# Reshaping a nanobody against a RidA family protein

The nanobody studied here covers a largely helical surface on a RidA family protein from Mycobacteriales, where several glutamates lie among a few nonpolar side chains. All structures and binding effects come from building and scoring computer models, not from measurement.

Target sequence: MSDNTIGSPPKPSGPYSPSVRRGNLVFTAGQCGYRADKTLADGFEAQTELALENLRAALAVSDATLADVVTVNVFLTDPGQFEAMNVIYSEFFGDHQPARTTVTVTLRPGVLFEINAQAVLS

Starting nanobody: QVQLQESGGGLVQAGGSLRLSCAASGGTISRRSMAWFRQAPGKAREFAAGISWDGSITDYEDSVKGRFTISRDNAKNTMYLQMNSLKPEDTAVYYCAATLFNSSRSLSDARDYFYWGKGTQVTVSS

A model of the two together, with the target as the first chain:
């Protein structure tokens, strides 16, 4: 039986936590478009959406929601994907607009999009 | 986050019909392929029917072809499965599923579906 709510983010592939909470501050690890079985979603749009769902799950580990996010860092491998990213991103964040930095970098093999977030709990 | 809710399941006599609905909330289905999967007791979950984001491509498992019709109404954010000429072998929990945006290698591969409903029971008595 499948639940349409992500119960937890994919297990970390290294020595780090999905998110860390200190007081009312929450910091997530970078989230990529990995499925629970550690395979990548096919293509940029699917990886971006899944990375954002994984971000939501990572925040939930520390009792935060997307509405609590104050800043994000976005990492792209192809700057030509900036507008496609914005479409998916805006559907995810809605009217909430945290501070955002977007840079072009090399990521792990096959990874097209990565995002982390910092949140402040009320 | 997209949430999927099935309805329309129940008990029906062989030869009868049911119409299942899958209503989506928390996001749109309009850029997603969608499908129905089913799982009979003690058996693996199997593909029943799938439909592309614009409805132009459909696919059916051979045992339901000609009896089941998948459709979608993107304006109502809902997918449907019309099941006619039901057989006891159609007894299963039916799950609706949706892909991530633009993420489909085929309509029938369960690995392509990220969002899943909780399922609705269909029981066909002989």
């Amino acid at each position: 039986m499948s639940d349409n709510t992500i119960g937890s983010p994919p297990k970390p592939s290294g020595p780090y936590s999905p998110s860390v909470r200190r007081g009312n501050l929450v910091f997530t690890a970078g989230q990529c478009g990995y499925r629970a079985d550690k395979t990548l979603a096919d293509g940029f749009e699917a990886q971006t959406e899944l990375a954002l769902e994984n971000l939501r799950a990572a925040l939930a580990v520390s009792d935060a929601t997307l509405a609590d996010v104050v800043t994000v860092n976005v990492f792209l491998t192809d700057p030509g994907q900036f507008e496609a990213m914005n479409v998916i991103y805006s559907e995810f964040f809605g009217d909430h607009q945290p501070a955002r930095t977007t840079v072009t970098v090399t990521l792990r093999p096959g990874v097209l999009f990565e995002i982390n977030a910092q949140a402040v709990l009320s | 986050q997209v949430q999927l809710q099935e309805s329309g399941g129940g008990l029906v006599q062989a030869g009868g019909s049911l119409r299942l609905s899958c209503a989506a909330s928390g996001g749109t289905i309009s850029r997603r392929s969608m499908a129905w999967f089913r799982q009979a007791p003690g058996k693996a979950r199997e593909f029943a029917a799938g439909i592309s984001w614009d409805g132009s491509i459909t696919d059916y498992e051979d045992s339901v072809k000609g009896r089941f019709t998948i459709s979608r109404d993107n304006a109502k954010n809902t997918m449907y499965l019309q099941m006619n000429s039901l057989k006891p072998e159609d007894t299963a929990v039916y799950y609706c599923a949706a892909t991530l945006f633009n993420s489909s290698r085929s309509l029938s591969d369960a690995r392509d579906y990220f969002y899943w409903g909780k399922g609705t029971q269909v029981t066909v008595s002989s």

Residues are numbered sequentially along each chain, not by an antibody scheme. Every swap is in the binder, and each variant is built on, and compared with, the best design so far.

## 1. Y115Q

Y115, in the binder's CDR3 loop, packs against target E49 and E53 and hydrogen-bonds to both. The predicted verdict on Y115Q is worsened binding, so tyrosine stays. The variant has no reliable modelled pose. Glutamine can also form hydrogen bonds, which suggests that the missing ring is the problem.

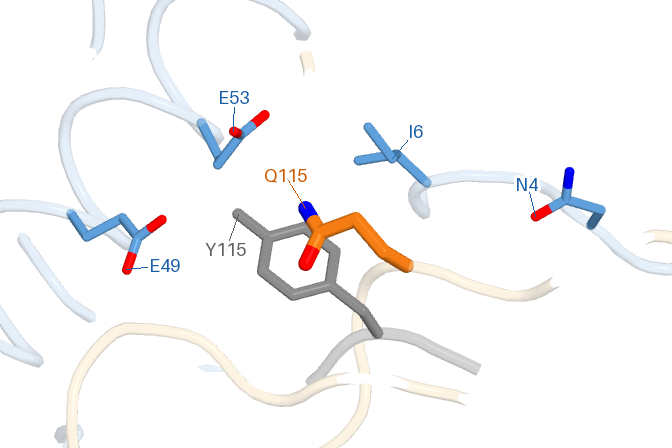
Y115Q, with the old side chain in gray, the new one in orange and target residues, including E49 and E53, in blue. These views use one predicted model apiece and draw its polar contacts as dashes; some don't hold up in repeat predictions, and the text doesn't count them.

## 2. T28I

T28 in CDR1 only grazes target E91. If you make T28I, predicted binding stays about where it was, and the swap is not kept. I28 forms a backbone hydrogen bond to E91, but such a bond needs no particular side chain and brings no evident gain here.

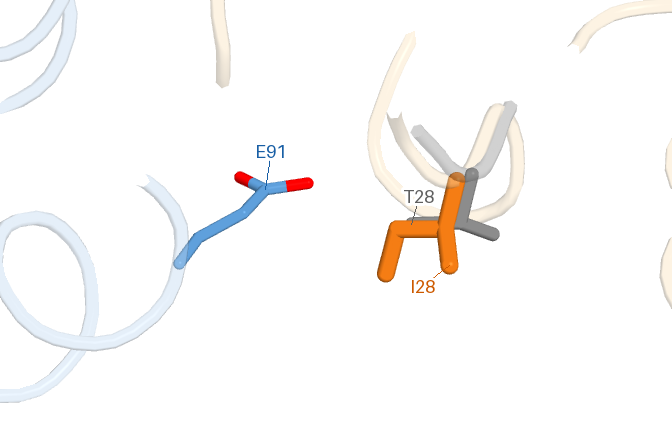
T28I beside target E91.

## 3. R32N

R32 in CDR1 forms a salt bridge with target E49. With R32N, the computed affinity falls, and arginine stays. The model cannot place this variant with confidence. Asparagine is shorter and neutral, so losing the charge pair is the likely cost.

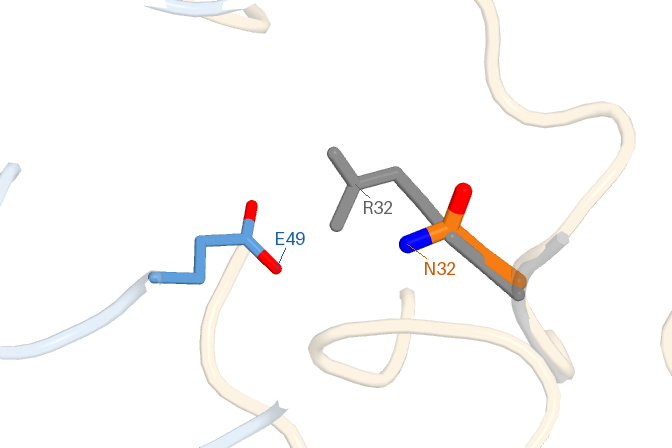
R32N laid onto the earlier design's pose, near target E49.

## 4. F101R

F101 in CDR3 rests against target E49 and I88 and makes a backbone hydrogen bond to E49. Adding F101R is expected to make binding tighter, and this becomes the best design so far.

R101 keeps those contacts and adds salt bridges to target E45 and E91, plus a hydrogen bond between its backbone and that of target A46. Elsewhere, binder N102 gains packing against E45, while binder Y115 loses its packing against target E53. Arginine probably suits the site because its long stem can pack while its charged tip pairs with the glutamates.

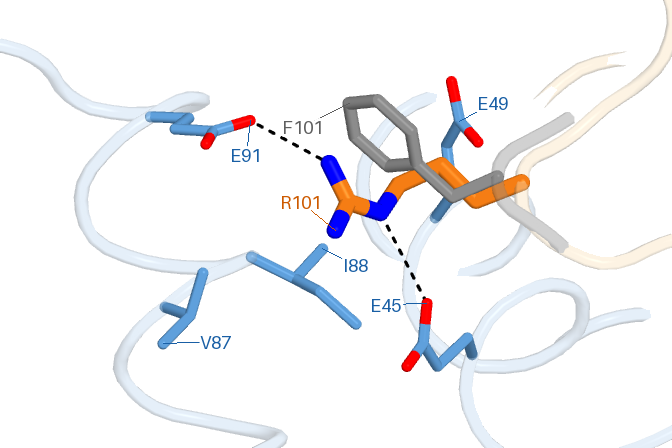
F101R among target E45, E49, I88 and E91.

## 5. A110S

A110 in CDR3 makes only slight contact with target S2. Compared with the best design so far, A110S produces roughly equivalent predicted binding, so alanine stays. The serine just brushes target M1, suggesting a position too peripheral for such a small change to matter.

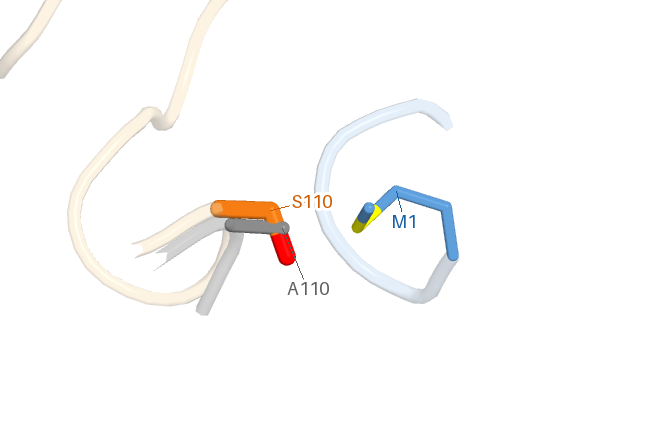
A110S near target M1.

## 6. L100D

L100 in CDR3 nestles against target A46, E49 and L50. Predicted affinity for the L100D variant goes down sharply, and the swap is dropped. No dependable pose emerges. Aspartate probably sacrifices nonpolar packing while bringing a negative charge close to E49.

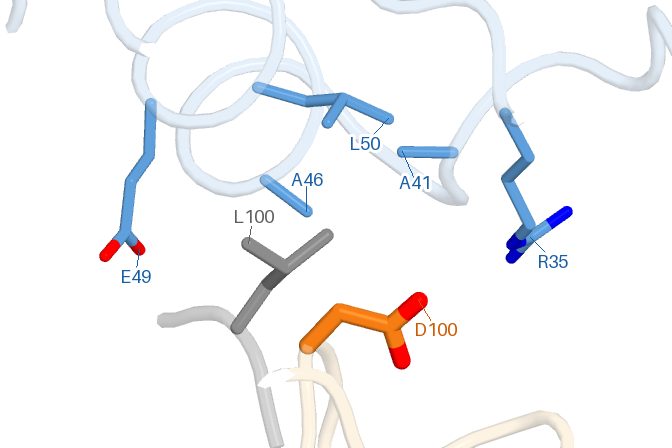
L100D laid onto the earlier design's pose, with target A46, E49 and L50.

## 7. N102G

N102 in CDR3 hydrogen-bonds to target E45 and packs against it. The computed verdict on N102G is improved binding, and the swap is carried forward. Glycine hardly reaches E45, so the contacts do not explain the gain. Its backbone freedom may help the loop settle around neighboring R101.

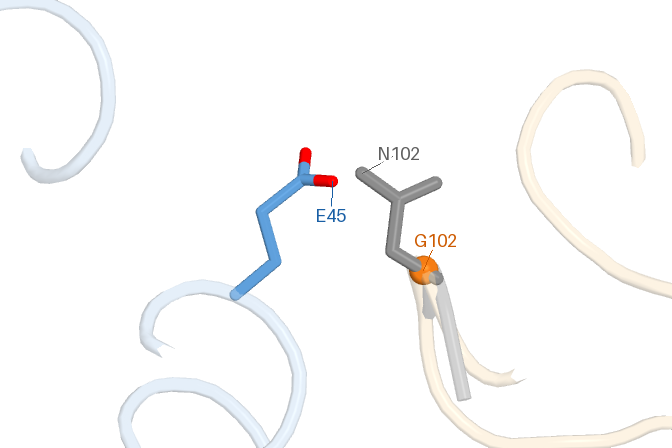
N102G beside target E45.

## 8. R31L/Y115D

R31 in CDR1 forms a salt bridge with target E45, while binder Y115 hydrogen-bonds to target E49 and E53 and packs against E49. If you make R31L/Y115D, predicted binding drops steeply, and neither swap is kept.

The variant's pose is uncertain. It loses a positive charge and a ring, and adds a negative charge facing an acidic surface. Each change could hurt, but their shares cannot be separated.

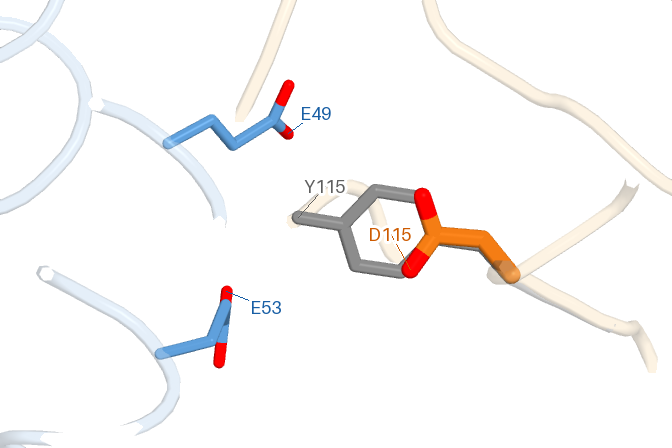
Y115D laid onto the earlier design's pose, near target E49 and E53.

## 9. R32L

Binder R32 now forms salt bridges with both target E49 and E91. With R32L, the modelled affinity falls a long way, so arginine stays. There is no trustworthy pose to inspect. A polar and a nonpolar replacement have now both fared worse, pointing to positive charge as the feature that matters.

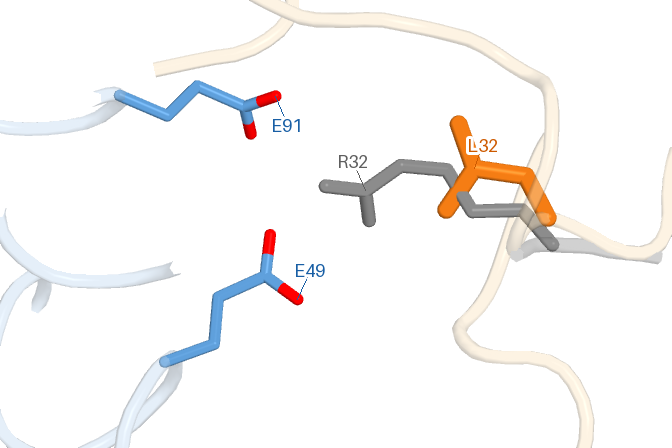
R32L laid onto the earlier design's pose, near target E49 and E91.

## 10. F114L

F114 in CDR3 lies against target L50 and E53. Adding F114L is predicted to make binding weaker, and the swap is set aside. Leucine keeps L50 and picks up target I6, as does binder Y115, but it loses E53. A broad ring may cover this part of the helix better than a smaller, branched side chain.

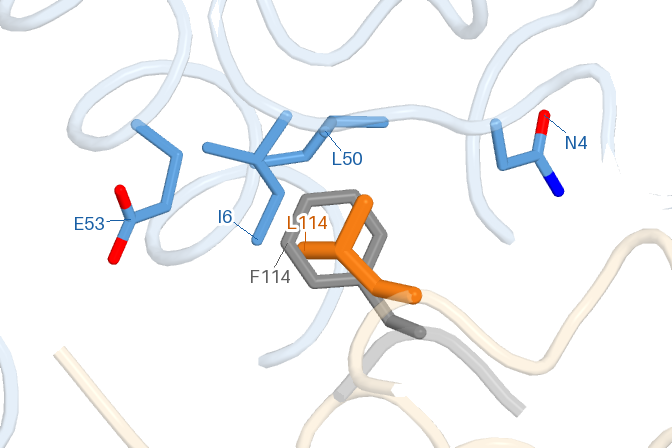
F114L among target I6, L50 and E53.

## 11. G27S/W53I

G27 in CDR1 lightly touches target E91, and W53 in CDR2 has no consistent contact with the target. Against the best design so far, G27S/W53I produces tighter predicted binding, and both swaps are carried forward.

S27 hydrogen-bonds to E91, while I53 still makes no lasting contact. The new bond is a plausible contributor, but neither swap is tested alone.

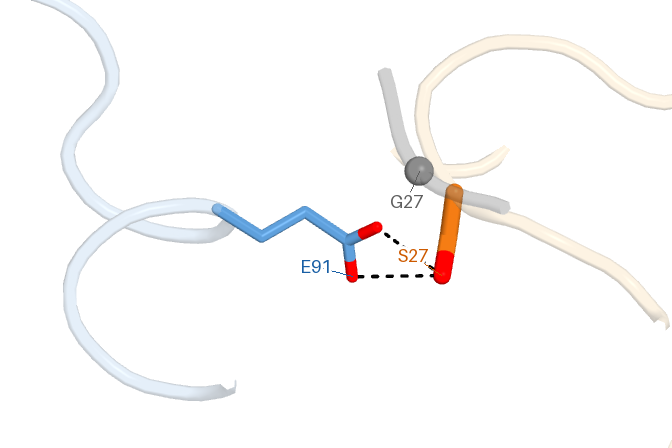
G27S beside target E91.

## 12. L100R

Binder L100 still packs against target A46, E49 and L50. Predicted affinity for the L100R variant goes far down, and leucine stays. The model finds no convincing pose. Positive charge evidently does not help everywhere on an acidic surface: this spot seems to need a compact nonpolar group.

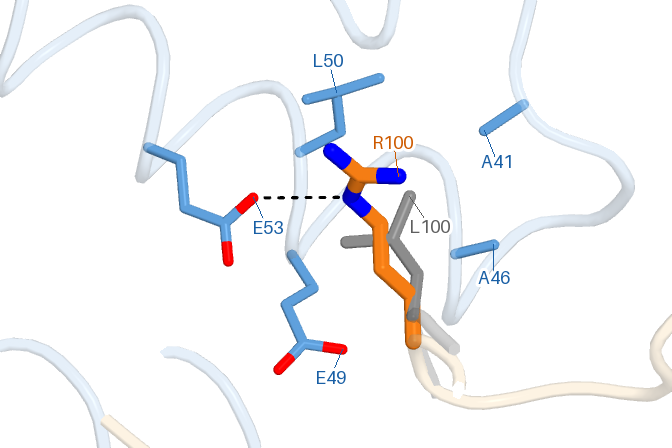
L100R with target A46, E49, L50 and E53.

## 13. L100F/G102Y

In CDR3, L100 sits against target A46, E49 and L50, and G102 skims target E45. The predicted verdict on L100F/G102Y is much worse binding, and both swaps are discarded.

The variant cannot be placed reliably. Phenylalanine may be too bulky for the leucine's site, or tyrosine may crowd or constrain the loop. The pair does not tell us which.

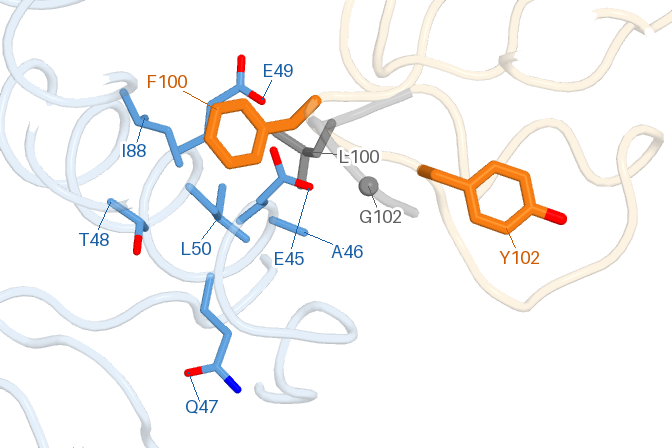
L100F/G102Y laid onto the earlier design's pose, with target E45, A46, E49 and L50.

## 14. T99K/R101F

T99 in CDR3 has no stable target contact. Binder R101 forms salt bridges with target E45 and E91, packs against E45, E49 and I88, and makes backbone hydrogen bonds to A46 and E49. If you make T99K/R101F, computed binding goes down, so neither swap is kept.

K99 makes no lasting contact either. F101 retains the backbone bonds and packs against E49, I88 and E91, but both salt bridges vanish, as does the one from binder R31 to E45. Binder R111 gains a backbone hydrogen bond to target R35, and binder D112 forms a salt bridge with R35 while nearing the like-charged target D42. The lost bridges are the likely cost, in line with variant 4, though T99K may contribute.

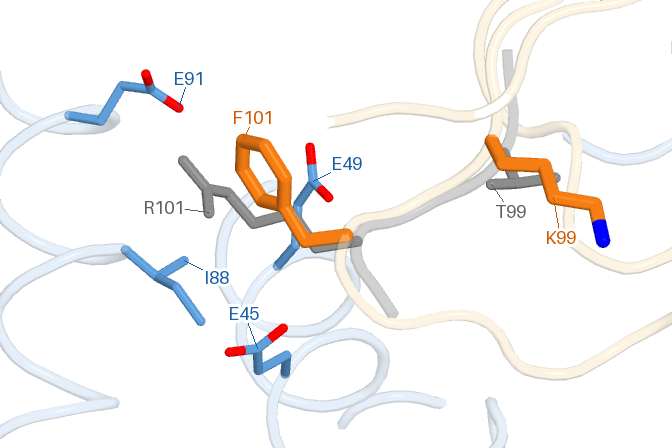
T99K/R101F with target E45, E49, I88 and E91.

## 15. R32K

At this stage, binder R32 has a salt bridge with target E49 alone. With R32K, the predicted affinity rises, and lysine is carried forward. K32 keeps the bridge, which fits a need for positive charge here. The contacts do not show why lysine outperforms arginine.

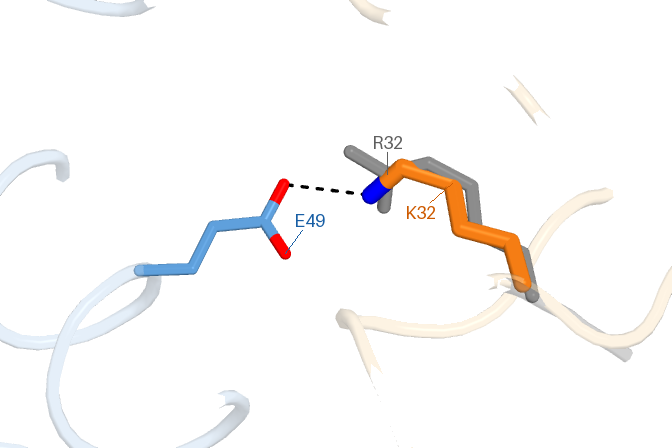
R32K beside target E49.

## 16. I57T/F114Y/Y115F

I57 in CDR2 makes no regular contact with the target. Binder F114 packs against target I6, L50 and E53, while binder Y115 hydrogen-bonds to target E49 and E53 and leans on E49. Adding I57T/F114Y/Y115F is expected to make binding tighter, and all three swaps are kept.

T57 remains without a steady partner, Y114 packs against L50 and E53, and F115 packs against E49 and E53 without the hydrogen bonds. No single swap can take the credit. Still, alongside the glutamine and aspartate variants, the result suggests that the ring at 115 matters more than its hydroxyl.

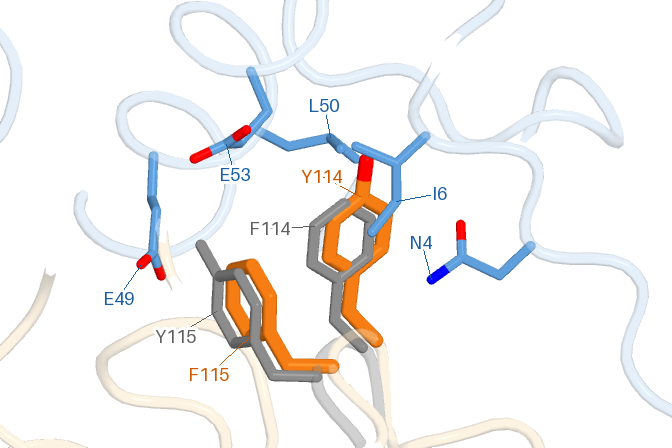
F114Y/Y115F with target I6, E49, L50 and E53.

## The final design

Variant 16 is the best overall, with far better predicted binding than the start. It carries G27S/R32K/W53I/I57T/F101R/N102G/F114Y/Y115F.

Final nanobody: QVQLQESGGGLVQAGGSLRLSCAASGSTISRKSMAWFRQAPGKAREFAAGISIDGSTTDYEDSVKGRFTISRDNAKNTMYLQMNSLKPEDTAVYYCAATLRGSSRSLSDARDYYFWGKGTQVTVSS

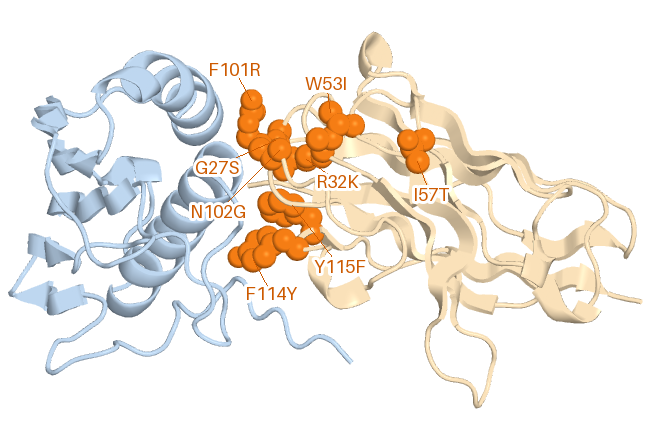
The final complex, with the target in pale blue, the binder in pale orange and side chains that differ from the start as orange spheres.

## What this target wants from a binder

The predictions favor positive side chains placed where they can pair with the target's acids. Binder R101 reaches target E45 and E91, and binder position 32, best as lysine, pairs with target E49. Binder R31 and R105 add bridges to target E45 and D42, respectively, though neither is tested alone.

For packing, they favor leucine at binder position 100, against target A46, E49 and L50, and aromatic rings at 114 and 115, over target E49, L50 and E53. Glycine is preferred at binder position 102, and serine at 27 may help through its hydrogen bond to target E91.

The predictions argue against neutral residues at binder position 32, a return to phenylalanine at 101, either charge at 100, added bulk at 100 and 102 together, and loss of the ring at 114 or 115.